An arginine on a loop of the target, a GIY-YIG domain-containing protein from Vibrio mangrovi, sets a positive charge at the end of a mostly hydrophobic stretch. The starting design, a 70-residue minibinder, meets this stretch and the neighbouring helices mainly with its second and third helices.

Target sequence: MEMNKFDFMVNGAEISSPSPAIYCLVSMNPRCIYIGQTNSKLGVLGRFSQHLSETSSNTFKQRIRTLFNYDEYTYDSIHGTYFSLPNRECFTSSASDYREAIEGLVQSELISIAAQKKFIVVSRVSKNRLCEQSEIKTLSQAVVEKFGKFLRCF

Starting binder sequence: SEAERIDRAFRRAIRAARRLGDPELTFDLHNARQVALLYDEPLFDRAVADQLRFVEENAEALGVDDERNR

The predicted pose of the binder on its target:
């Protein structure tokens, strides 16, 4: 009976612009977090819309359904934030390896931070040697700081 | 494999923490299990699923039971 709720903060026009980003989706029920990356032509807003849809791009829903082994399960409400990456070719590239390196470091670092609020990070990460580069580490720390502040609201 | 050995050790520790009735310790062990298995996708998935179920079943004890989230 209760309608689905969707809350997110829009921070400037970049959310719909084609720009590289790392993003964080938070579900309160189940209590979990999905970390992702995008260079979508429709920006972070377009990527969030895919996650809310019933298309094959809804990877957060797919993770929840797989983990609970229940094809119809979905989150009750979702909150989102993002961090825009520098608009340079390595971050805008369709190859995505630089964005994925940041995504992976952010995910691994957020697991302990999210645990303080009993959130479980459910997204996956692969090893990526680019994570050893100092710029990648520096950007990842900035993302973790922003997402950590966001998580304190819950 | 080594990942499977690590997973079995964590599962044993988690069962012991549950018998002690210590939900904070149990949660911390679930979290450590997830970190230890980060790059082994099947075991990571099992670890995360177990942890999610634990939190749902023990939300009140963990201080995260909020009827507005249901």
């Amino acid at each position: 009976m209760e309608m689905n709720k969707f809350d997110f903060m829009v921070n400037g026009a970049e959310i719909s612009s084609p720009s590289p980003a790392i993003y964080c989706l938070v579900s309160m029920n189940p209590r979990c977090i999905y970390i992702g990356q995008t260079n979508s032509k429709l920006g972070v807003l377009g990527r969030f819309s895919q996650h809310l849809s019933e298309t094959s791009s809804n990877t957060f829903k797919q993770r929840i359904r797989t983990l609970f082994n229940y094809d119809e399960y979905t989150y009750d409400s979702i909150h989102g934030t993002y961090f825009s990456l520098p608009n340079r070719e390595c971050f805008t590239s369709s190859a995505s390896d630089y964005r994925e390196a940041i995504e992976g470091l952010v995910q691994s670092e957020l697991i302990s931070i999210a645990a303080q609020k009993k959130f479980i990070v459910v997204s996956r990460v692969s090893k990526n040697r680019l994570c050893e580069q100092s710029e990648i580490k520096t950007l990842s720390q900035a993302v973790v700081e922003k997402f950590g502040k966001f998580l304190r609201c819950f | 494999s080594e990942a499977e050995r690590i997973d079995r050790a964590f599962r044993r520790a988690i069962r012991a923490a549950r018998r002690l009735g210590d939900p904070e310790l149990t949660f911390d062990l679930h979290n450590a299990r997830q970190v230890a298995l980060l790059y082994d996708e099947p075991l990571f998935d099992r670890a995360v699923a177990d942890q999610l179920r634990f939190v749902e079943e023990n939300a009140e004890a963990l201080g995260v039971d909020d009827e507005r989230n249901r």

All structures and outcomes here are computed, so every change in binding is a prediction rather than a measurement. Substitutions are always in the binder, and each variant is made from, and compared with, the running best.

## Variant 1: E24Y, F44L, L52F

Binder E24 forms a salt bridge with target K118, F44 rests on target R124, and L52 lies against target L67, F68 and I120. Replacing all three brings a large predicted loss, with no reliable placement of the binder. The removed charge and the reshaped hydrophobic contacts are both plausible causes.

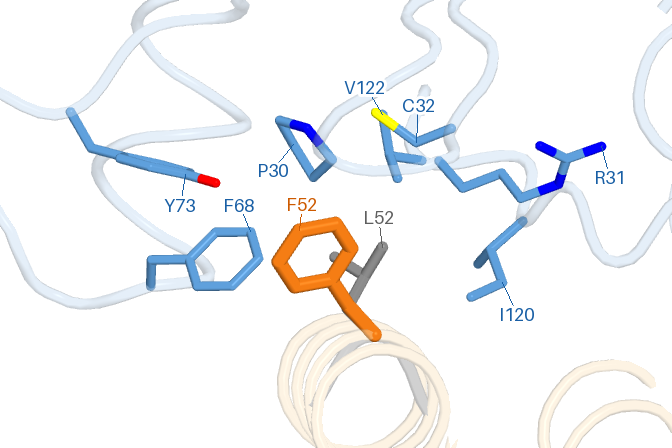
L52F overlaid on the earlier pose near target F68 and I120, with the old side chain gray, the new one orange and target residues blue. Here and below, any dashes link polar atoms that lie close in one sampled model; the text counts only contacts that most of the models share.

## Variant 2: E41I

On helix 3, E41 lies along target R124 and pairs with its charge. Isoleucine here is predicted to be severely damaging. It finds no lasting contact and the binder docks differently, suggesting that the salt bridge helps fix the orientation.

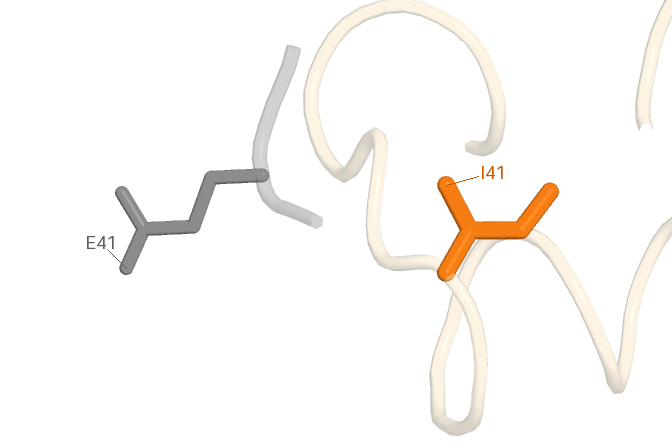
E41I, with the old binder overlaid on the new pose and no target residue close enough to draw.

## Variant 3: F27V, L38I, R70Q

F27 covers target A115 and K118, L38 meets target V125, and the terminal R70 only grazes the surface. The calculation strongly disfavors this combination. I38 reaches target Q107, S108 and V125, but V27 and Q70 hold no contact. Losing the ring is a likely contributor, though it is not isolated here.

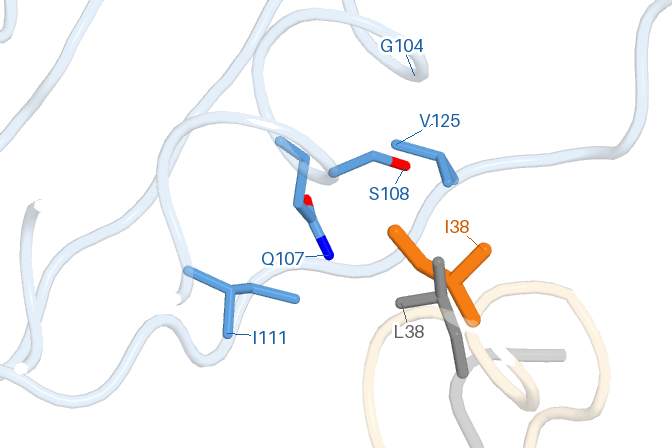
L38I beside target Q107, S108 and V125.

## Variant 4: L38K, A49L

L38, in the loop after helix 2, touches target V125, while A49 sits against target L67. The result is a large predicted loss, and the pose becomes uncertain. A charge on a hydrophobic patch or crowding at position 49 could be responsible.

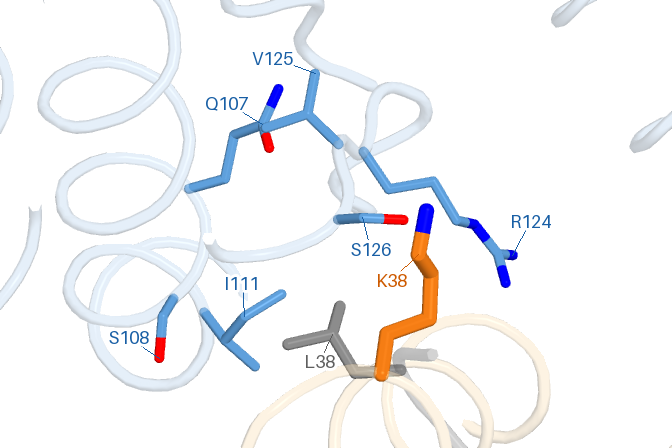
L38K near target I111, R124 and V125.

## Variant 5: D45A

D45 bridges target R63 and R124 and leans on target L67. Alanine is predicted to be advantageous, and this becomes the running best. A45 only brushes R63 and L67, while binder E41 picks up a salt bridge to R63. That may compensate, but with F44 leaving R124 and L52 leaving L67, the contacts do not fully explain the gain.

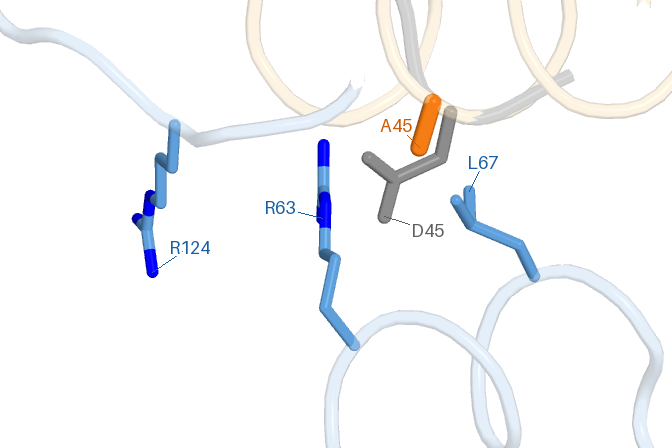
D45A among target R63, L67 and R124.

## Variant 6: A16L

A16, on helix 1, has no persistent contact with the target. Leucine is predicted to be tolerated, with essentially no change, and is not kept. It makes no contact either, which probably explains the indifference.

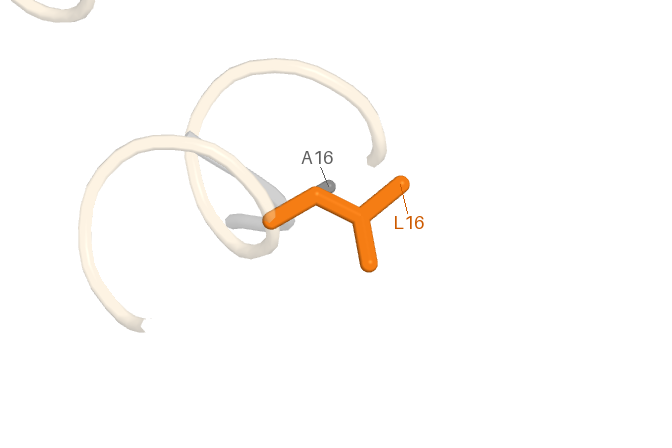
A16L, with no target residue close enough to draw.

## Variant 7: L38E

In the running best, L38 nestles against target S108 and V125. Glutamate is heavily disfavored by the calculation, which finds no dependable pose. Covering valine with a carboxylate probably costs hydration without repaying it in hydrophobic contact.

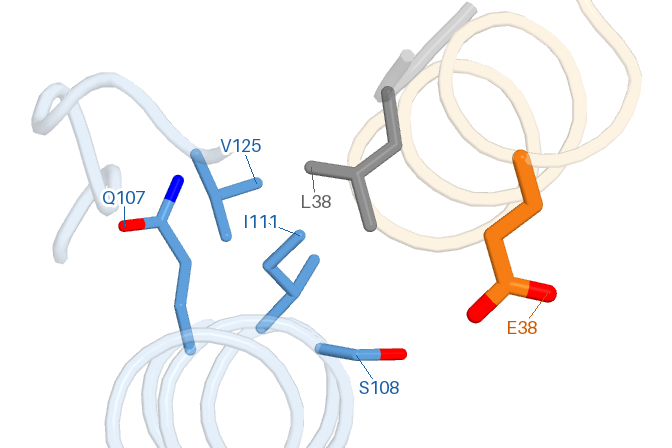
L38E overlaid on the earlier pose near target S108 and V125.

## Variant 8: N31I, R53K

Binder N31 skims target I111, S112 and A115, and R53 hydrogen-bonds to the backbone of target L67. Together the substitutions give a large predicted loss, leaving the docking unresolved. Lysine may not reproduce arginine's hydrogen bond, or branched isoleucine may fit poorly.

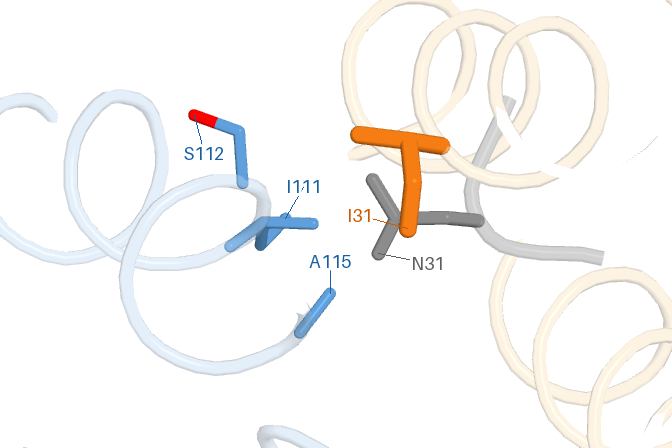
N31I facing target I111, S112 and A115.

## Variant 9: V55A, E56V, L62K

V55 touches target I120, E56 rests on target F68 and hydrogen-bonds to target Y73, and L62 lies along target K118. This set is predicted to be very damaging, and no trustworthy pose emerges. It trims a hydrophobic side chain, removes a hydrogen-bonding group and puts lysine near lysine, any of which might matter.

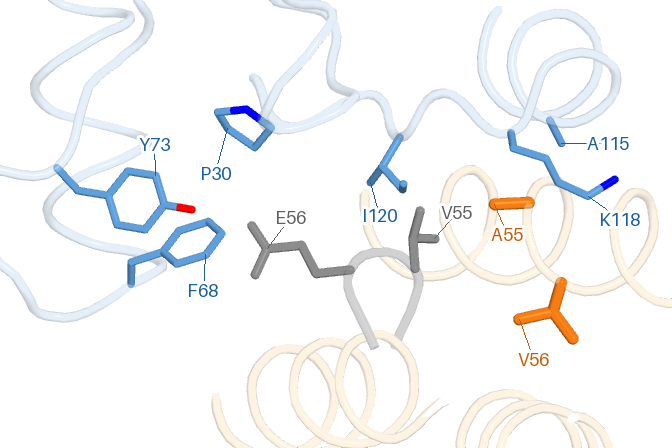
E56V and V55A overlaid on the earlier pose near target F68, Y73 and I120.

## Variant 10: E56Q

This time E56, the partner of target F68 and Y73, changes alone. The calculation rates glutamine about equal, so the running best stands. Q56 keeps both interactions, although L52 slips off target V122. The charge at position 56 therefore seems dispensable.

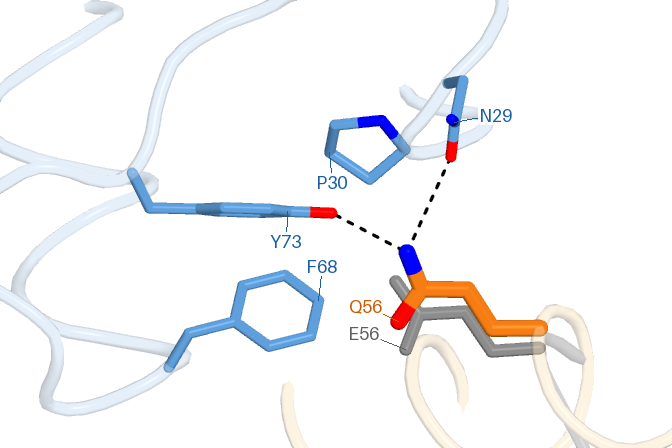
E56Q beside target F68 and Y73.

## Variant 11: Q51V

Q51, on helix 3, lies against target I120. Valine produces a large predicted loss. The binder shifts to another pose, where V51 merely grazes target I111. A side chain branched so close to the backbone may not fit the original arrangement.

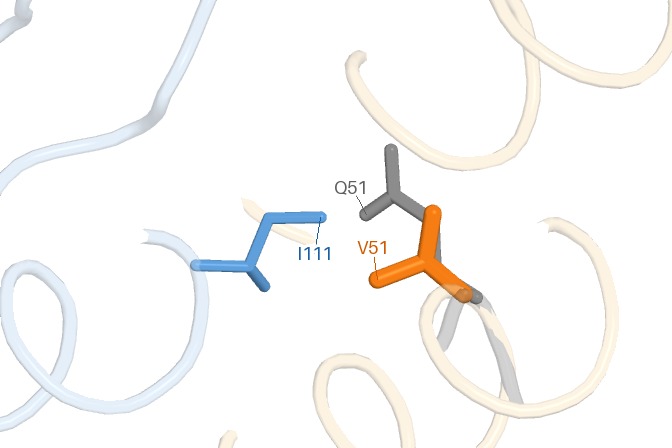
Q51V near target I111, with the old binder overlaid on the new pose.

## Variant 12: E2R, Q51G

E2 has no stable target contact, and Q51 again starts against target I120. The pair is favored by the calculation and becomes the running best. R2 stays unengaged and G51 hardly reaches I120, but binder F27 now does, as V55 leaves it. R53 loses its backbone hydrogen bond and E56 leaves target F68. Glycine may make room for the ring where valine would not, though an effect of E2R cannot be excluded.

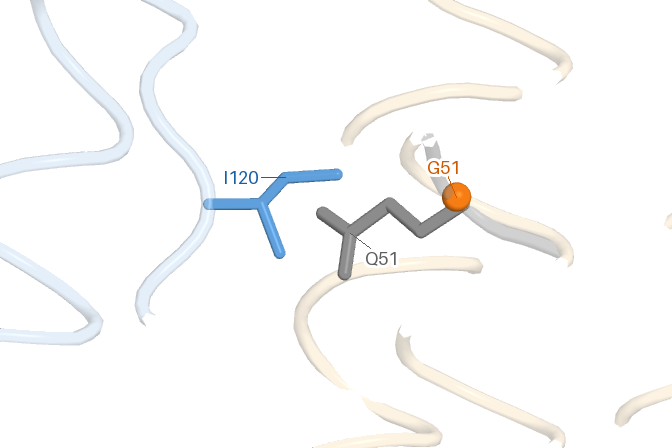
Q51G next to target I120.

## Variant 13: L52F, E56D

L52 fits among target F68, I120 and V122, and E56 hydrogen-bonds to target Y73. A large predicted loss follows. F52 contacts target P30 and F68 instead, D56 holds no contact, and binder Q34 loses its hydrogen bond to the backbone of target V121. The ring may be too bulky, the aspartate too short, or both.

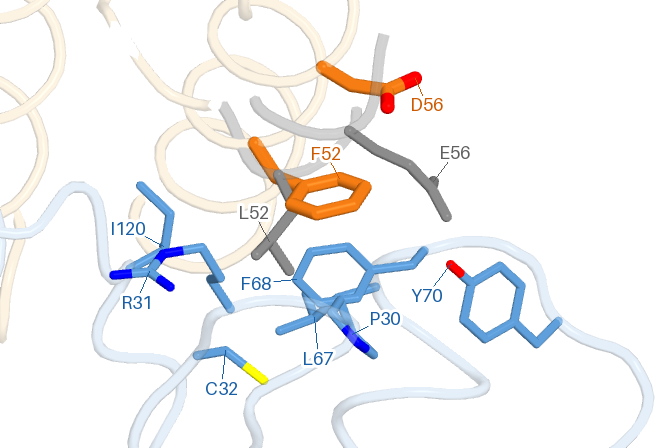
L52F and E56D near target P30, F68 and I120.

## Variant 14: F27Y, Y39F, R53K

F27 now spans target A115, K118 and I120, Y39 lies over target V125, S126 and K127, and R53 leans on target F68. These conservative substitutions are predicted to be highly damaging, with no convincing pose. A hydroxyl added in F27's hydrophobic niche is one possible cause, but the other changes are equally unseparated.

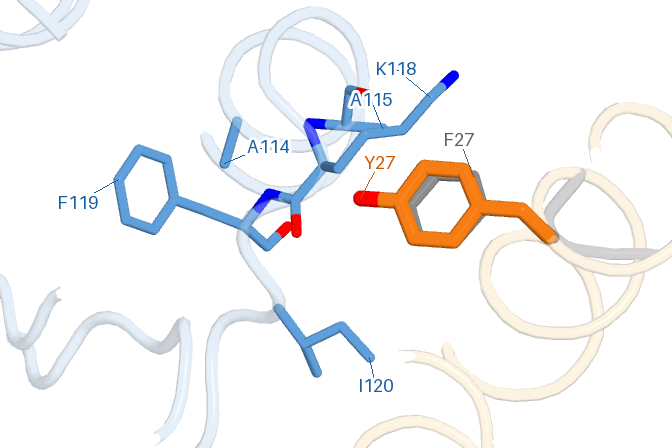
F27Y overlaid on the earlier pose near target A115, K118 and I120.

## Variant 15: F27L

Here only F27 changes, at its seat on target A115, K118 and I120. Leucine is sharply disfavored by the calculation. L27 retains only K118, and Q34 loses hold of target I111 and the V121 backbone. Hydrophobicity alone seems insufficient, and the ring's reach probably steadies helix 2.

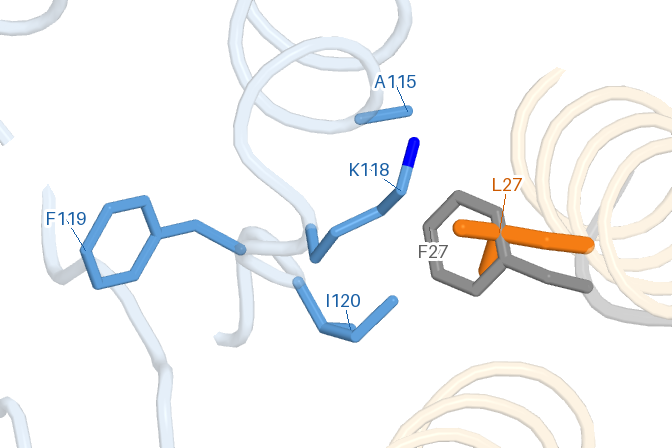
F27L among target A115, K118 and I120.

## Variant 16: N31M, F44Y, A45D

All three old residues make only glancing contact: N31 with target I111 and A115, F44 with target R63 and the strand-like loop around S123, and A45 with target R63 and L67. The outcome is a predicted gain and a new running best. M31 settles on target A115 and I120, while Y44 hydrogen-bonds to the S123 backbone and rests on target R124. D45 restores its salt bridges to R63 and R124, as E41 releases R63. Since removing D45 was favored earlier, its value may depend on its neighbours, or the other substitutions may supply the gain.

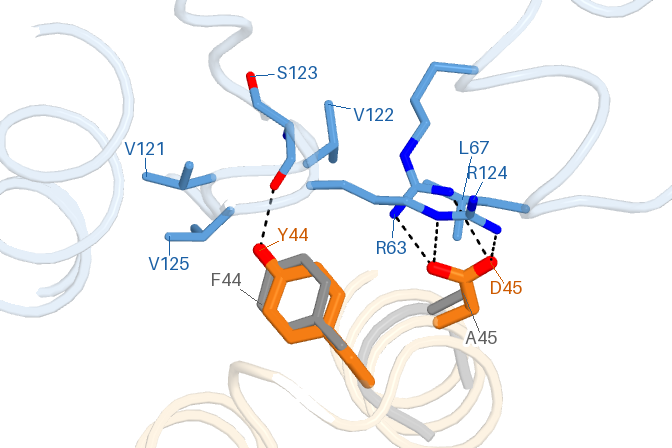
F44Y and A45D near target R63, L67, S123 and R124.

## Variant 17: D28E, Y39S, V48A

D28 has no regular target partner, Y39 covers target V125 and K127, and V48 sits between target L67 and V122. The calculation returns a large predicted loss. E28 remains unengaged, S39 only brushes target R124, and A48 keeps L67 alone. Shrinking the two contact residues probably outweighs the new packing of M31 on target I111 and E56 on target F68.

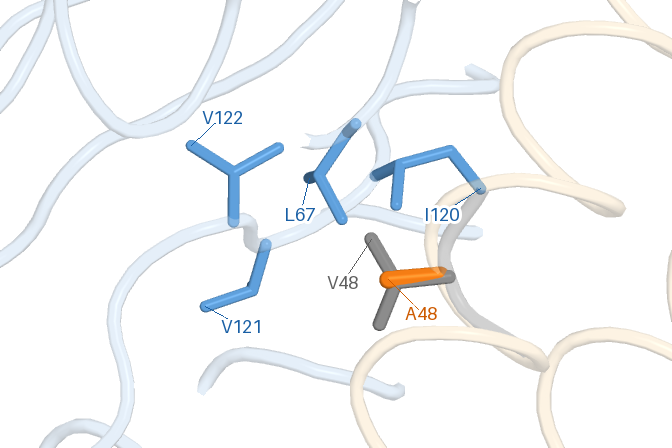
V48A near target L67 and V122.

## Variant 18: F27N, A49E, V55I

F27 occupies target A115, K118 and I120, A49 meets target L67, and V55 touches target R31. The combination is predicted to be severely damaging, and the binder cannot be placed with confidence. Polar groups at two hydrophobic contacts are a plausible cause, although V55I may contribute.

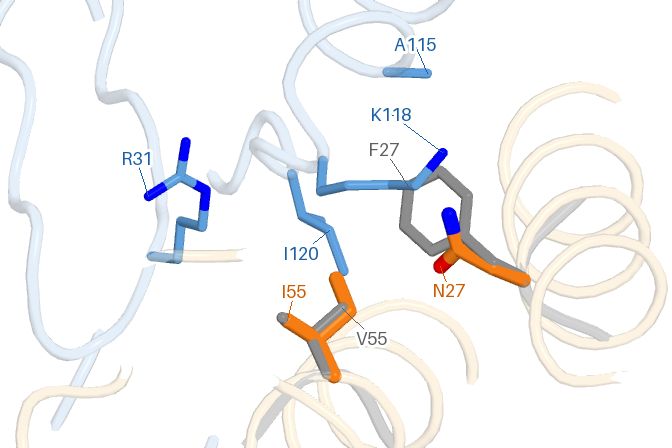
F27N and V55I overlaid on the earlier pose near target R31, A115, K118 and I120.

## What the target asks of a binder

The overall best is variant 16, which carries E2R, N31M, F44Y and Q51G, with D45 back as it began. It is strongly favored over the starting design, and its predicted interface is confident.

Final binder sequence: SRAERIDRAFRRAIRAARRLGDPELTFDLHMARQVALLYDEPLYDRAVADGLRFVEENAEALGVDDERNR

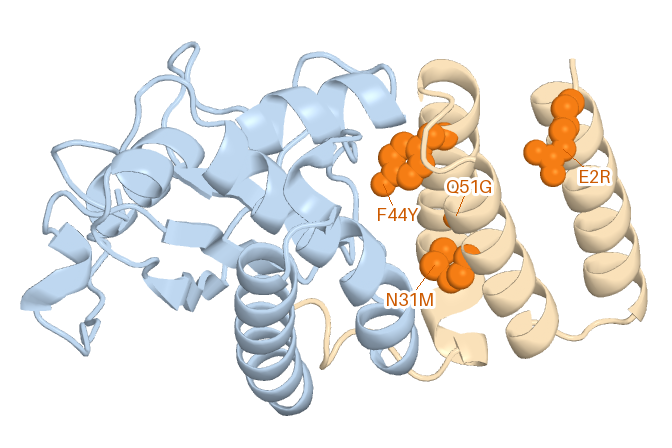
The final complex, with the target pale blue, the binder pale orange and side chains that differ from the start as orange spheres.

The predictions favor phenylalanine at binder position 27 over target A115, K118 and I120, leucine at 38 against target V125, and glutamate at 41 facing target R124. Single substitutions support each of these preferences.

Other features are supported only in combination: methionine at 31, glycine at 51, tyrosine at 39 and 44, and V48, A49 and L52 on the hydrophobic surface around target L67 and V122. In the final model, E24 pairs with target K118, while Q34, Y44 and R53 hydrogen-bond to the target backbone. Position 45 accepts alanine or aspartate in the settings tried, and position 56 accepts glutamate or glutamine.

The calculation argues against a smaller side chain at 27, an acid at 38, isoleucine in place of the acid at 41, and valine at 51. Phenylalanine at 52 and lysine at 53 also warrant caution, though neither is tested alone.